An aspartate on a strand of the CS1 type fimbrial major subunit from Chromobacterium amazonense stood out in a binding site made up largely of small, uncharged residues. This subunit was the target of a 93-residue minibinder with two helices.

Target sequence: MTIFNKKTACGAVLLAMCGSTFAASTGKIDFTVQYTKTATFAVKDGTNALAAKTLTLQPVGSTGKVAVTLPLVFESNMGGVNAKLASATNTIAHGGNNIELDVSLAGTKLNATAQKAISTATGILTAHGADLVIASKATVGSVPAGAYSGTVGVTFESEF

Starting binder sequence: SKELVELFIKTVEKIQKAEAILAKLREEITKIWYKAMAEAGKNGMDQEEREKFYKKVGKENEKRSEKDAKKLLRYEKELEEIAQKMKEEAASQ

In silico complex, binder last:
């Protein structure tokens, strides 16, 4: 019966009455012993649970690229954090023009396949911070003027 | 039997102690992260500086948690031993 392996910690305890009711009939007492391990995992933006957000990309120095950084805290009683994008292609668009985006978590580039973004030698016991960065893949100096917009879906999960 | 009841009480006590340790540790570590993120913002850290800083905070938190992590693993082993003893005691009756 395991309460605190590297992935989850939680418990339910069943009190069993025994002894006197069985002494005369069998000599054996069977107990049903249960433990329920409940995984906990939450993603926070500041002190609040992460919800859908509008993020505005800004110039990155003189690189010609645009980006935005969203600081996140992952609360977990399990190992590391994996993340994946809802789509293999992520863009913002205006008037038929597209700007491709790269998305990273804790410096790890994400794609449509789950990527291990946070890894520690002992896993995450409680909480770990990391930045989600959304940036243009290429420079944007040659794109037409306009208000570019789009949606990026990100799934976060604890590593099992 | 009296032995089985005593083993069950031991189990409940250790579970409660382990849960209290984990809850306190989560609260402490989460507060440290929020403080670190506020500090990074206050100091105007760029992306590279923030990533370095967060990696340092993460390593410090692992070190800070090491004693409690070892205690929790010990409790887990002890609870497994108690569960085995309860199984054996029940089978012998």
């Amino acid at each position: 019966m395991t309460i605190f392996n590297k992935k989850t910690a939680c418990g339910a305890v069943l009190l069993a009455m025994c002894g006197s009711t069985f002494a005369a009939s069998t000599g054996k007492i069977d107990f049903t012993v249960q433990y329920t391990k409940t995984a906990t995992f939450a993603v926070k933006d500041g002190t609040n649970a992460l919800a859908a957000k509008t993020l505005t990309l800004q110039p990155v120095g003189s690189t010609g690229k645009v980006a935005v950084t969203l600081p996140l805290v992952f609360e977990s009683n399990m190992g590391g954090v994996n993340a994946k994008l809802a789509s293999a292609t992520n863009t913002i668009a205006h008037g038929g023009n597209n700007i491709e985006l790269d998305v990273s978590l804790a410096g790890t580039k994400l794609n449509a396949t789950a990527q291990k973004a946070i890894s520690t030698a002992t896993g995450i016991l409680t909480a770990h911070g990391a930045d989600l960065v959304i940036a243009s893949k290429a420079t944007v100096g040659s794109v037409p003027a306009g208000a570019y917009s789009g949606t990026v879906g990100v799934t976060f999960e604890s590593e099992f | 039997s009296k032995e089985l009841v005593e083993l069950f009480i031991k189990t409940v006590e250790k579970i409660q102690k382990a849960e209290a340790i984990l809850a306190k540790l989560r609260e402490e570590i989460t507060k440290i992260w929020y403080k670190a993120m506020a500090e990074a913002g206050k100091n105007g850290m760029d992306q590279e500086e923030r990533e370095k800083f967060y990696k340092k905070v993460g390593k410090e938190n692992e070190k800070r948690s090491e004693k409690d992590a070892k205690k929790l693993l010990r409790y887990e082993k002890e609870l497994e031993e108690i569960a085995q003893k309860m199984k054996e005691e029940a089978a012998s009756q």

All structures and effects on binding were computed by a predictive model, and none was measured. Initially, target Asp131 formed a salt bridge with Arg50 of binder helix 2. On binder helix 1, Trp33 and Met37 covered the target strands around Val73 and Gly129. Each variant was made from, and compared with, the best design so far, termed the reference.

When the binder was edited by T11E/A38E, it was predicted to bind more strongly, and this variant became the reference. Neither helix 1 position made lasting contact with the target before or after. Glutamate adds negative charge and suits a helix better than threonine does, but the contacts did not explain the gain.

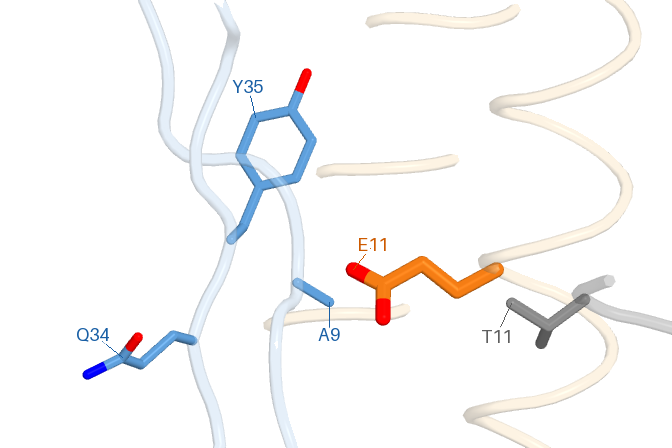
T11E is shown with the old side chain in gray, the new one in orange, and target Ala9, Gln34 and Tyr35 in blue. Only one of the repeated predictions is pictured each time, with dashes for its possible hydrogen bonds; the text follows the consensus of the predictions, so the two can differ.

Given L72W, the model expected improved binding, and the substitution was retained. The helix 2 leucine had rested against target Phe4 and Ile124, whereas tryptophan reached Lys37, Asn77 and Ile124. The binder shifted, bringing its Phe8, Val12 and Glu66 onto target Gln34, Tyr35 and Thr122, respectively, while giving up some other helix 1 contacts. The broad indole ring probably bridged the target loops better than leucine.

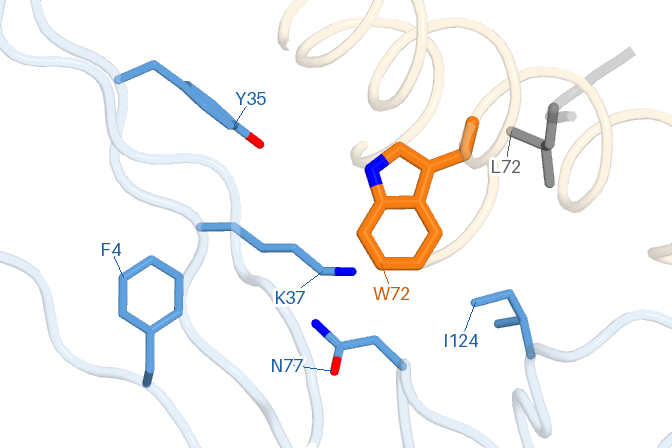
L72W is shown with target Phe4, Tyr35, Lys37, Asn77 and Ile124.

As for Y34V/E51Q, the binder ended up with better predicted binding, and both substitutions were kept. On helix 1, Val34 still touched target Gly46 but lacked the tyrosine's hydrogen bond to that backbone and its contact with Val73. Binder position 51 remained peripheral. Nearby, binder Tyr54 gained a hydrogen bond to target Asp131, and binder Trp33 settled against target Val73. The neighbors may thus have fitted better, although neither substitution could be credited alone.

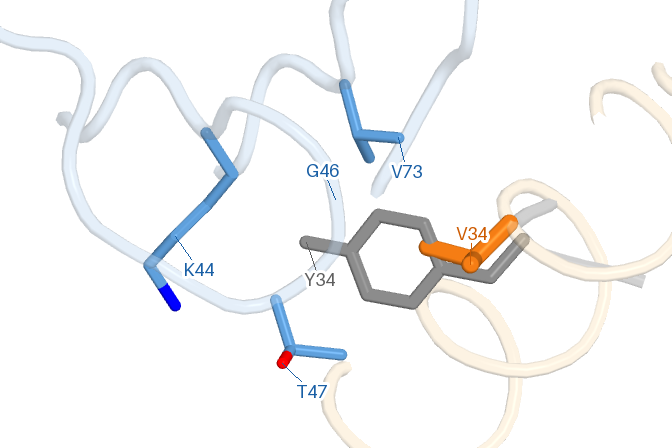
Y34V is shown with target Lys44, Gly46, Thr47 and Val73.

Edited by M37Y/R50P, the binder was predicted to bind far less strongly, and the reference stood. Binder Met37 had lain against target Pro71, Leu72, Gly129 and Ala130, while binder Arg50 paired with target Asp131. The variant could not be placed reliably on the target. Proline cannot form that salt bridge and may have distorted helix 2, while tyrosine may have crowded the strands.

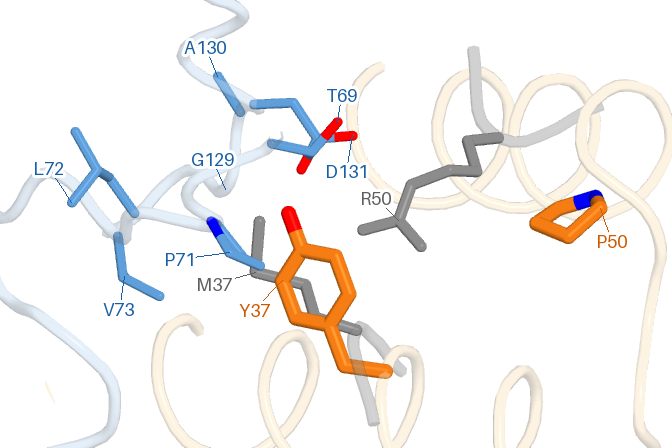
M37Y/R50P is overlaid on the earlier design's pose, with target Pro71, Leu72, Gly129, Ala130 and Asp131.

Given M37V/E66V, the model expected diminished binding, and the variant was discarded. Of the methionine's target partners, Val37 kept only Pro71, whereas Val66 on binder helix 2 still met target Thr122. A short, branched side chain at position 37 probably could not span the strands, though valine's modest helix propensity could have mattered at either site.

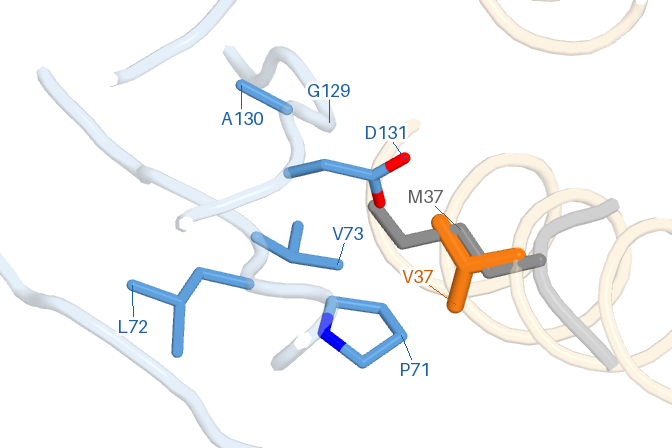
M37V is shown with target Pro71, Leu72, Gly129 and Ala130.

As for E62K, modelled binding ended up about as good as before, and the reference was unchanged. The helix 2 glutamate had hydrogen bonded to target Thr120, while lysine only grazed Ala121 and Thr122. Binder Glu66 lost its contact with target Thr122, and binder Trp33 gained packing against target Ala127. Tolerance of a charge reversal suggested that the hydrogen bond contributed little or was compensated.

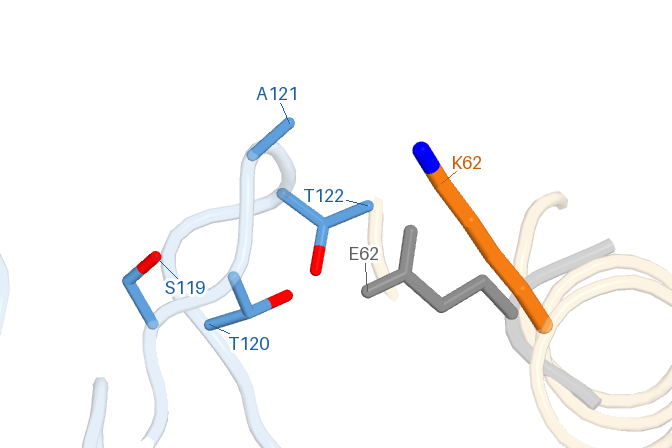
E62K is shown with target Ser119, Thr120, Ala121 and Thr122.

When edited by M37F, the binder was predicted to bind about as strongly, and methionine was kept. Phenylalanine preserved the contacts with target Pro71, Leu72 and Gly129 and exchanged Ala130 for Val73. This patch apparently accepted either large nonpolar side chain, with no evident benefit from the ring.

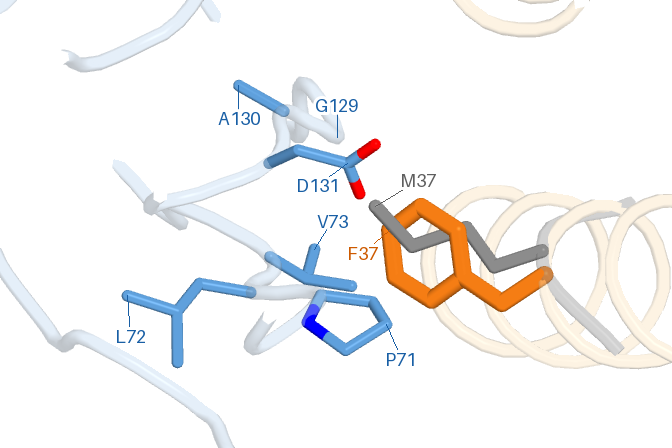
M37F is shown with target Pro71, Leu72, Val73, Gly129 and Ala130.

Given K14E/L73F, the model expected improved binding, and the variant became the reference. Binder position 14 had no stable target partner in either form, and Phe73 on helix 2 lay against target Gly123 and Ile124, as leucine had. Elsewhere, target Tyr35 gained packing from binder Glu19 and a hydrogen bond from binder Trp72. The new ring may have helped seat the adjacent tryptophan, but its effect was not separated from the charge change.

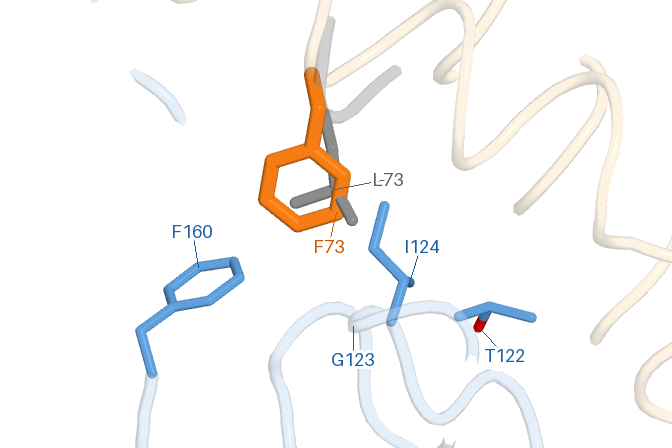
L73F is shown with target Thr122, Gly123, Ile124 and Phe160.

As for the reversion W72L, predicted binding ended up worse, so tryptophan stayed. Leucine retained target Ile124 but lost both the contact with Lys37 and the hydrogen bond to Tyr35. The binder moved, and its Phe73 left target Ile124. This single substitution supported the inference that the indole's reach, and possibly its hydrogen bond donor, suited these loops.

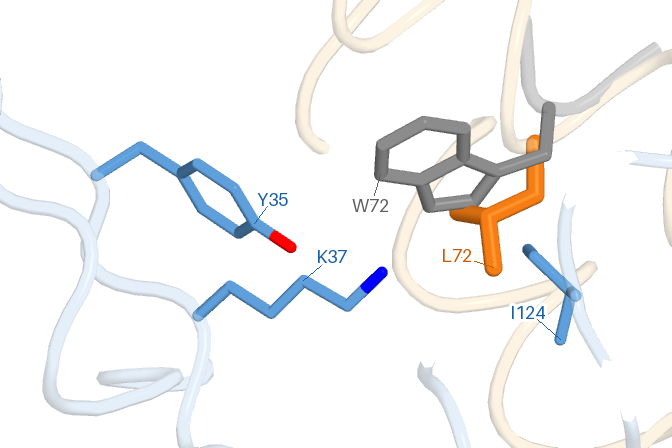
W72L is shown with target Tyr35, Lys37 and Ile124.

With M37F/E66D, the binder was predicted to bind less strongly, and neither substitution was adopted. Binder Phe37 covered the same target residues as when introduced alone, but the shorter Asp66 no longer held target Thr122. The pose changed, and binder Glu62 lost its hydrogen bond to the backbone of target Ala121. The earlier neutrality of M37F pointed toward E66D as the cause, although the reference had since changed.

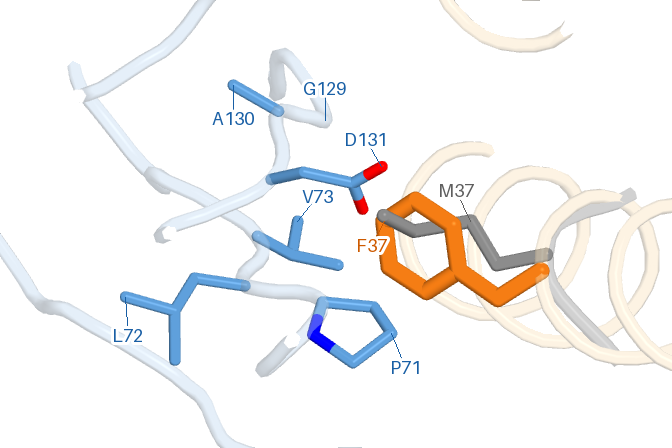
M37F is shown beside target Pro71, Leu72, Val73 and Gly129.

Given E19F/E66L, the model expected diminished binding, and the reference was retained. Glu19 on binder helix 1 had both packed against and hydrogen bonded to target Tyr35, whereas phenylalanine met target Asn77 instead. Binder Leu66 made no persistent contact, and in the altered pose binder Trp72 also lost its hydrogen bond to target Tyr35. Removing the tyrosine's polar partners plausibly contributed, though either substitution could have been responsible.

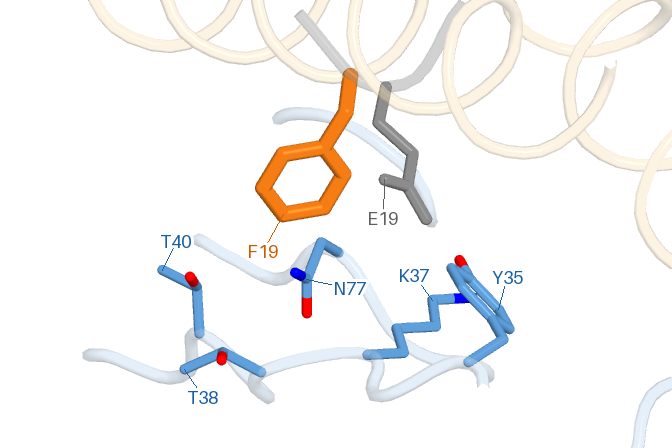
E19F is shown with target Tyr35, Lys37, Thr38, Thr40 and Asn77.

As for L25A/R26N, computed binding ended up far worse, and the variant was dropped. On helix 1, Leu25 had only brushed target Thr126, and alanine lost even that. Binder Arg26 had lain along target Glu75 and Thr126, while asparagine hydrogen bonded to the backbone of target Leu125 and Ala127. The binder shifted and lost contacts with target Tyr35, Glu75 and Ala121. The shorter side chains may have gained local bonds at the expense of the wider fit.

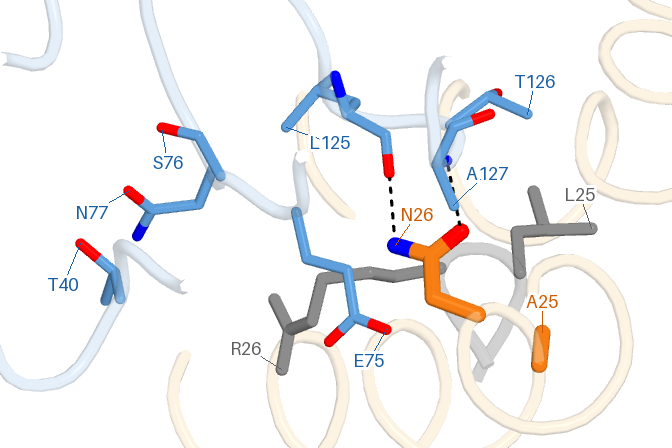
L25A/R26N is shown with target Glu75, Leu125, Thr126 and Ala127.

When edited by E13D, the binder was predicted to bind more strongly, and this variant became the reference. The helix 1 glutamate had marginally touched target Lys7, and aspartate had no consistent partner. On helix 2, Glu62 gained packing against target Thr120 and Ala121, and binder Phe73 reached target Phe160. The benefit appeared indirect, and the local contacts did not explain it.

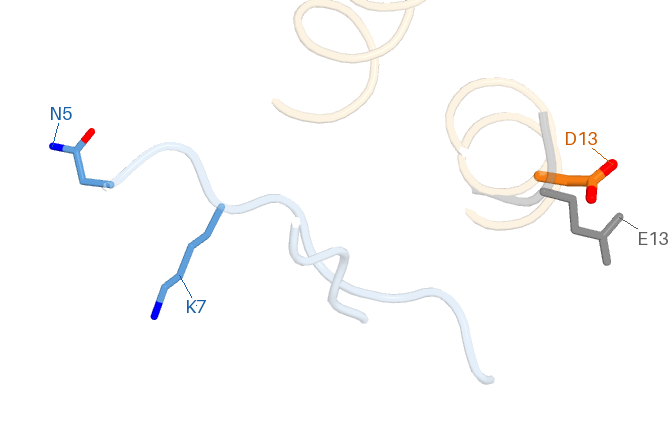
E13D is shown with target Asn5 and Lys7.

Given E66D/L79S, the model expected greatly diminished binding, and the reference stood. Binder position 66 stayed in slight contact with target Thr122. Leu79 on helix 2 had packed against target Tyr35, whereas serine merely skimmed target Phe4, and binder Glu19 also lost its packing against the tyrosine. Loss of nonpolar cover for that ring was a likely cause, with a possible contribution from E66D.

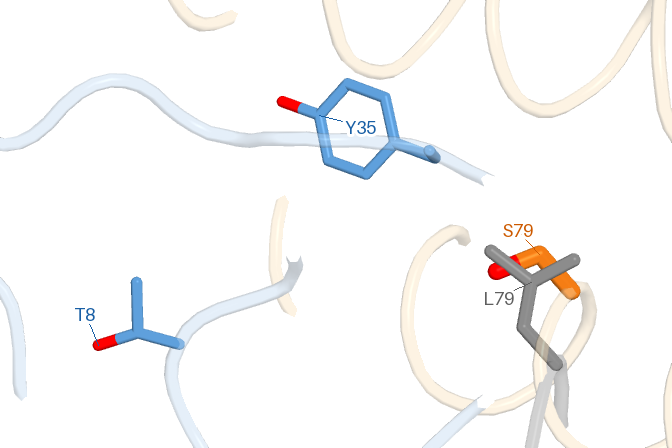
L79S is shown with target Thr8 and Tyr35.

As for L25S/E76N, predicted binding ended up far worse, and the variant was not kept. Binder position 25 remained at the fringe of target Thr126. On helix 2, the salt bridge from Glu76 to target Lys6 gave way to a glancing contact between asparagine and target Ile3. Binder Trp72 and Phe73 both lost target Phe160. The missing charge pair may have mattered, but both variants that replaced binder Leu25 fared very poorly, so a structural role for that leucine was also possible.

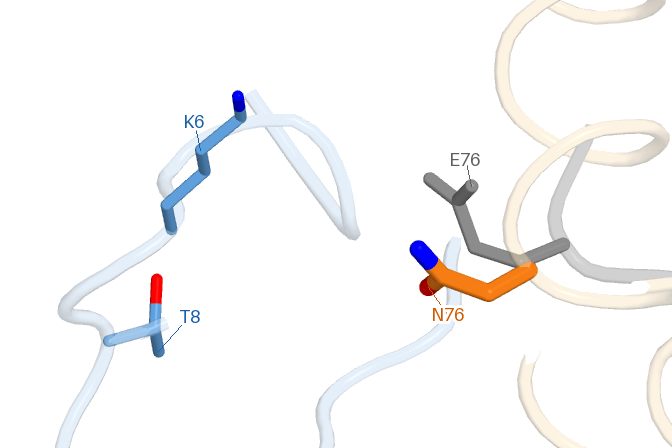
E76N is shown with target Lys6 and Thr8.

The best design overall carried T11E/E13D/K14E/Y34V/A38E/E51Q/L72W/L73F. It was predicted to bind far better than the starting binder, and its interface was modelled with confidence.

Final binder sequence: SKELVELFIKEVDEIQKAEAILAKLREEITKIWVKAMEEAGKNGMDQEERQKFYKKVGKENEKRSEKDAKKWFRYEKELEEIAQKMKEEAASQ

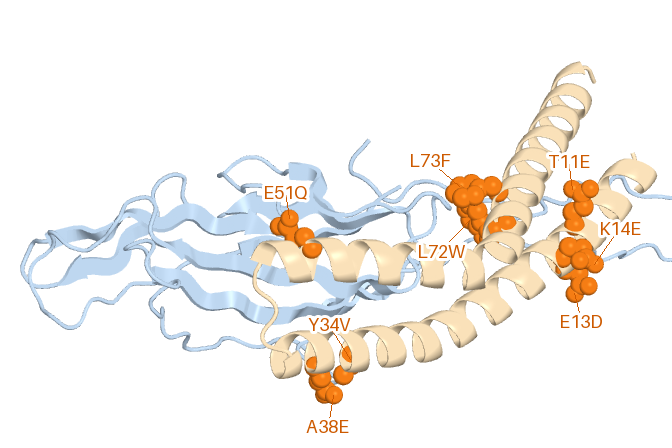
The whole final complex is shown with the target in pale blue, the binder in pale orange, and the side chains that differ from the start as orange spheres.

Overall, the predictions favored a binder that covered the target strands with large nonpolar side chains while also holding the surrounding loops. On the strands, this meant binder Trp33 against target Val73, His128 and Gly129, methionine or possibly phenylalanine at binder position 37, and binder Arg50 and Tyr54 as polar partners for target Asp131. At the loops, the best-supported preference was tryptophan over leucine at binder position 72, which joined Phe73 against target Ile124 and Phe160. The favored design also surrounded target Tyr35 with the binder's nonpolar Val12, Ile15 and Leu79 and its hydrogen-bonding Glu19, and paired binder Glu76 with target Lys6. Aspartate was preferred to glutamate at binder position 13, while position 62 tolerated lysine.

The predictions disfavored variants with proline at binder position 50, valine at 37, phenylalanine at 19, a replacement for Glu66, or shorter side chains at 25, 26, 76 or 79. Each of these came from a paired substitution, so its individual cost remained uncertain.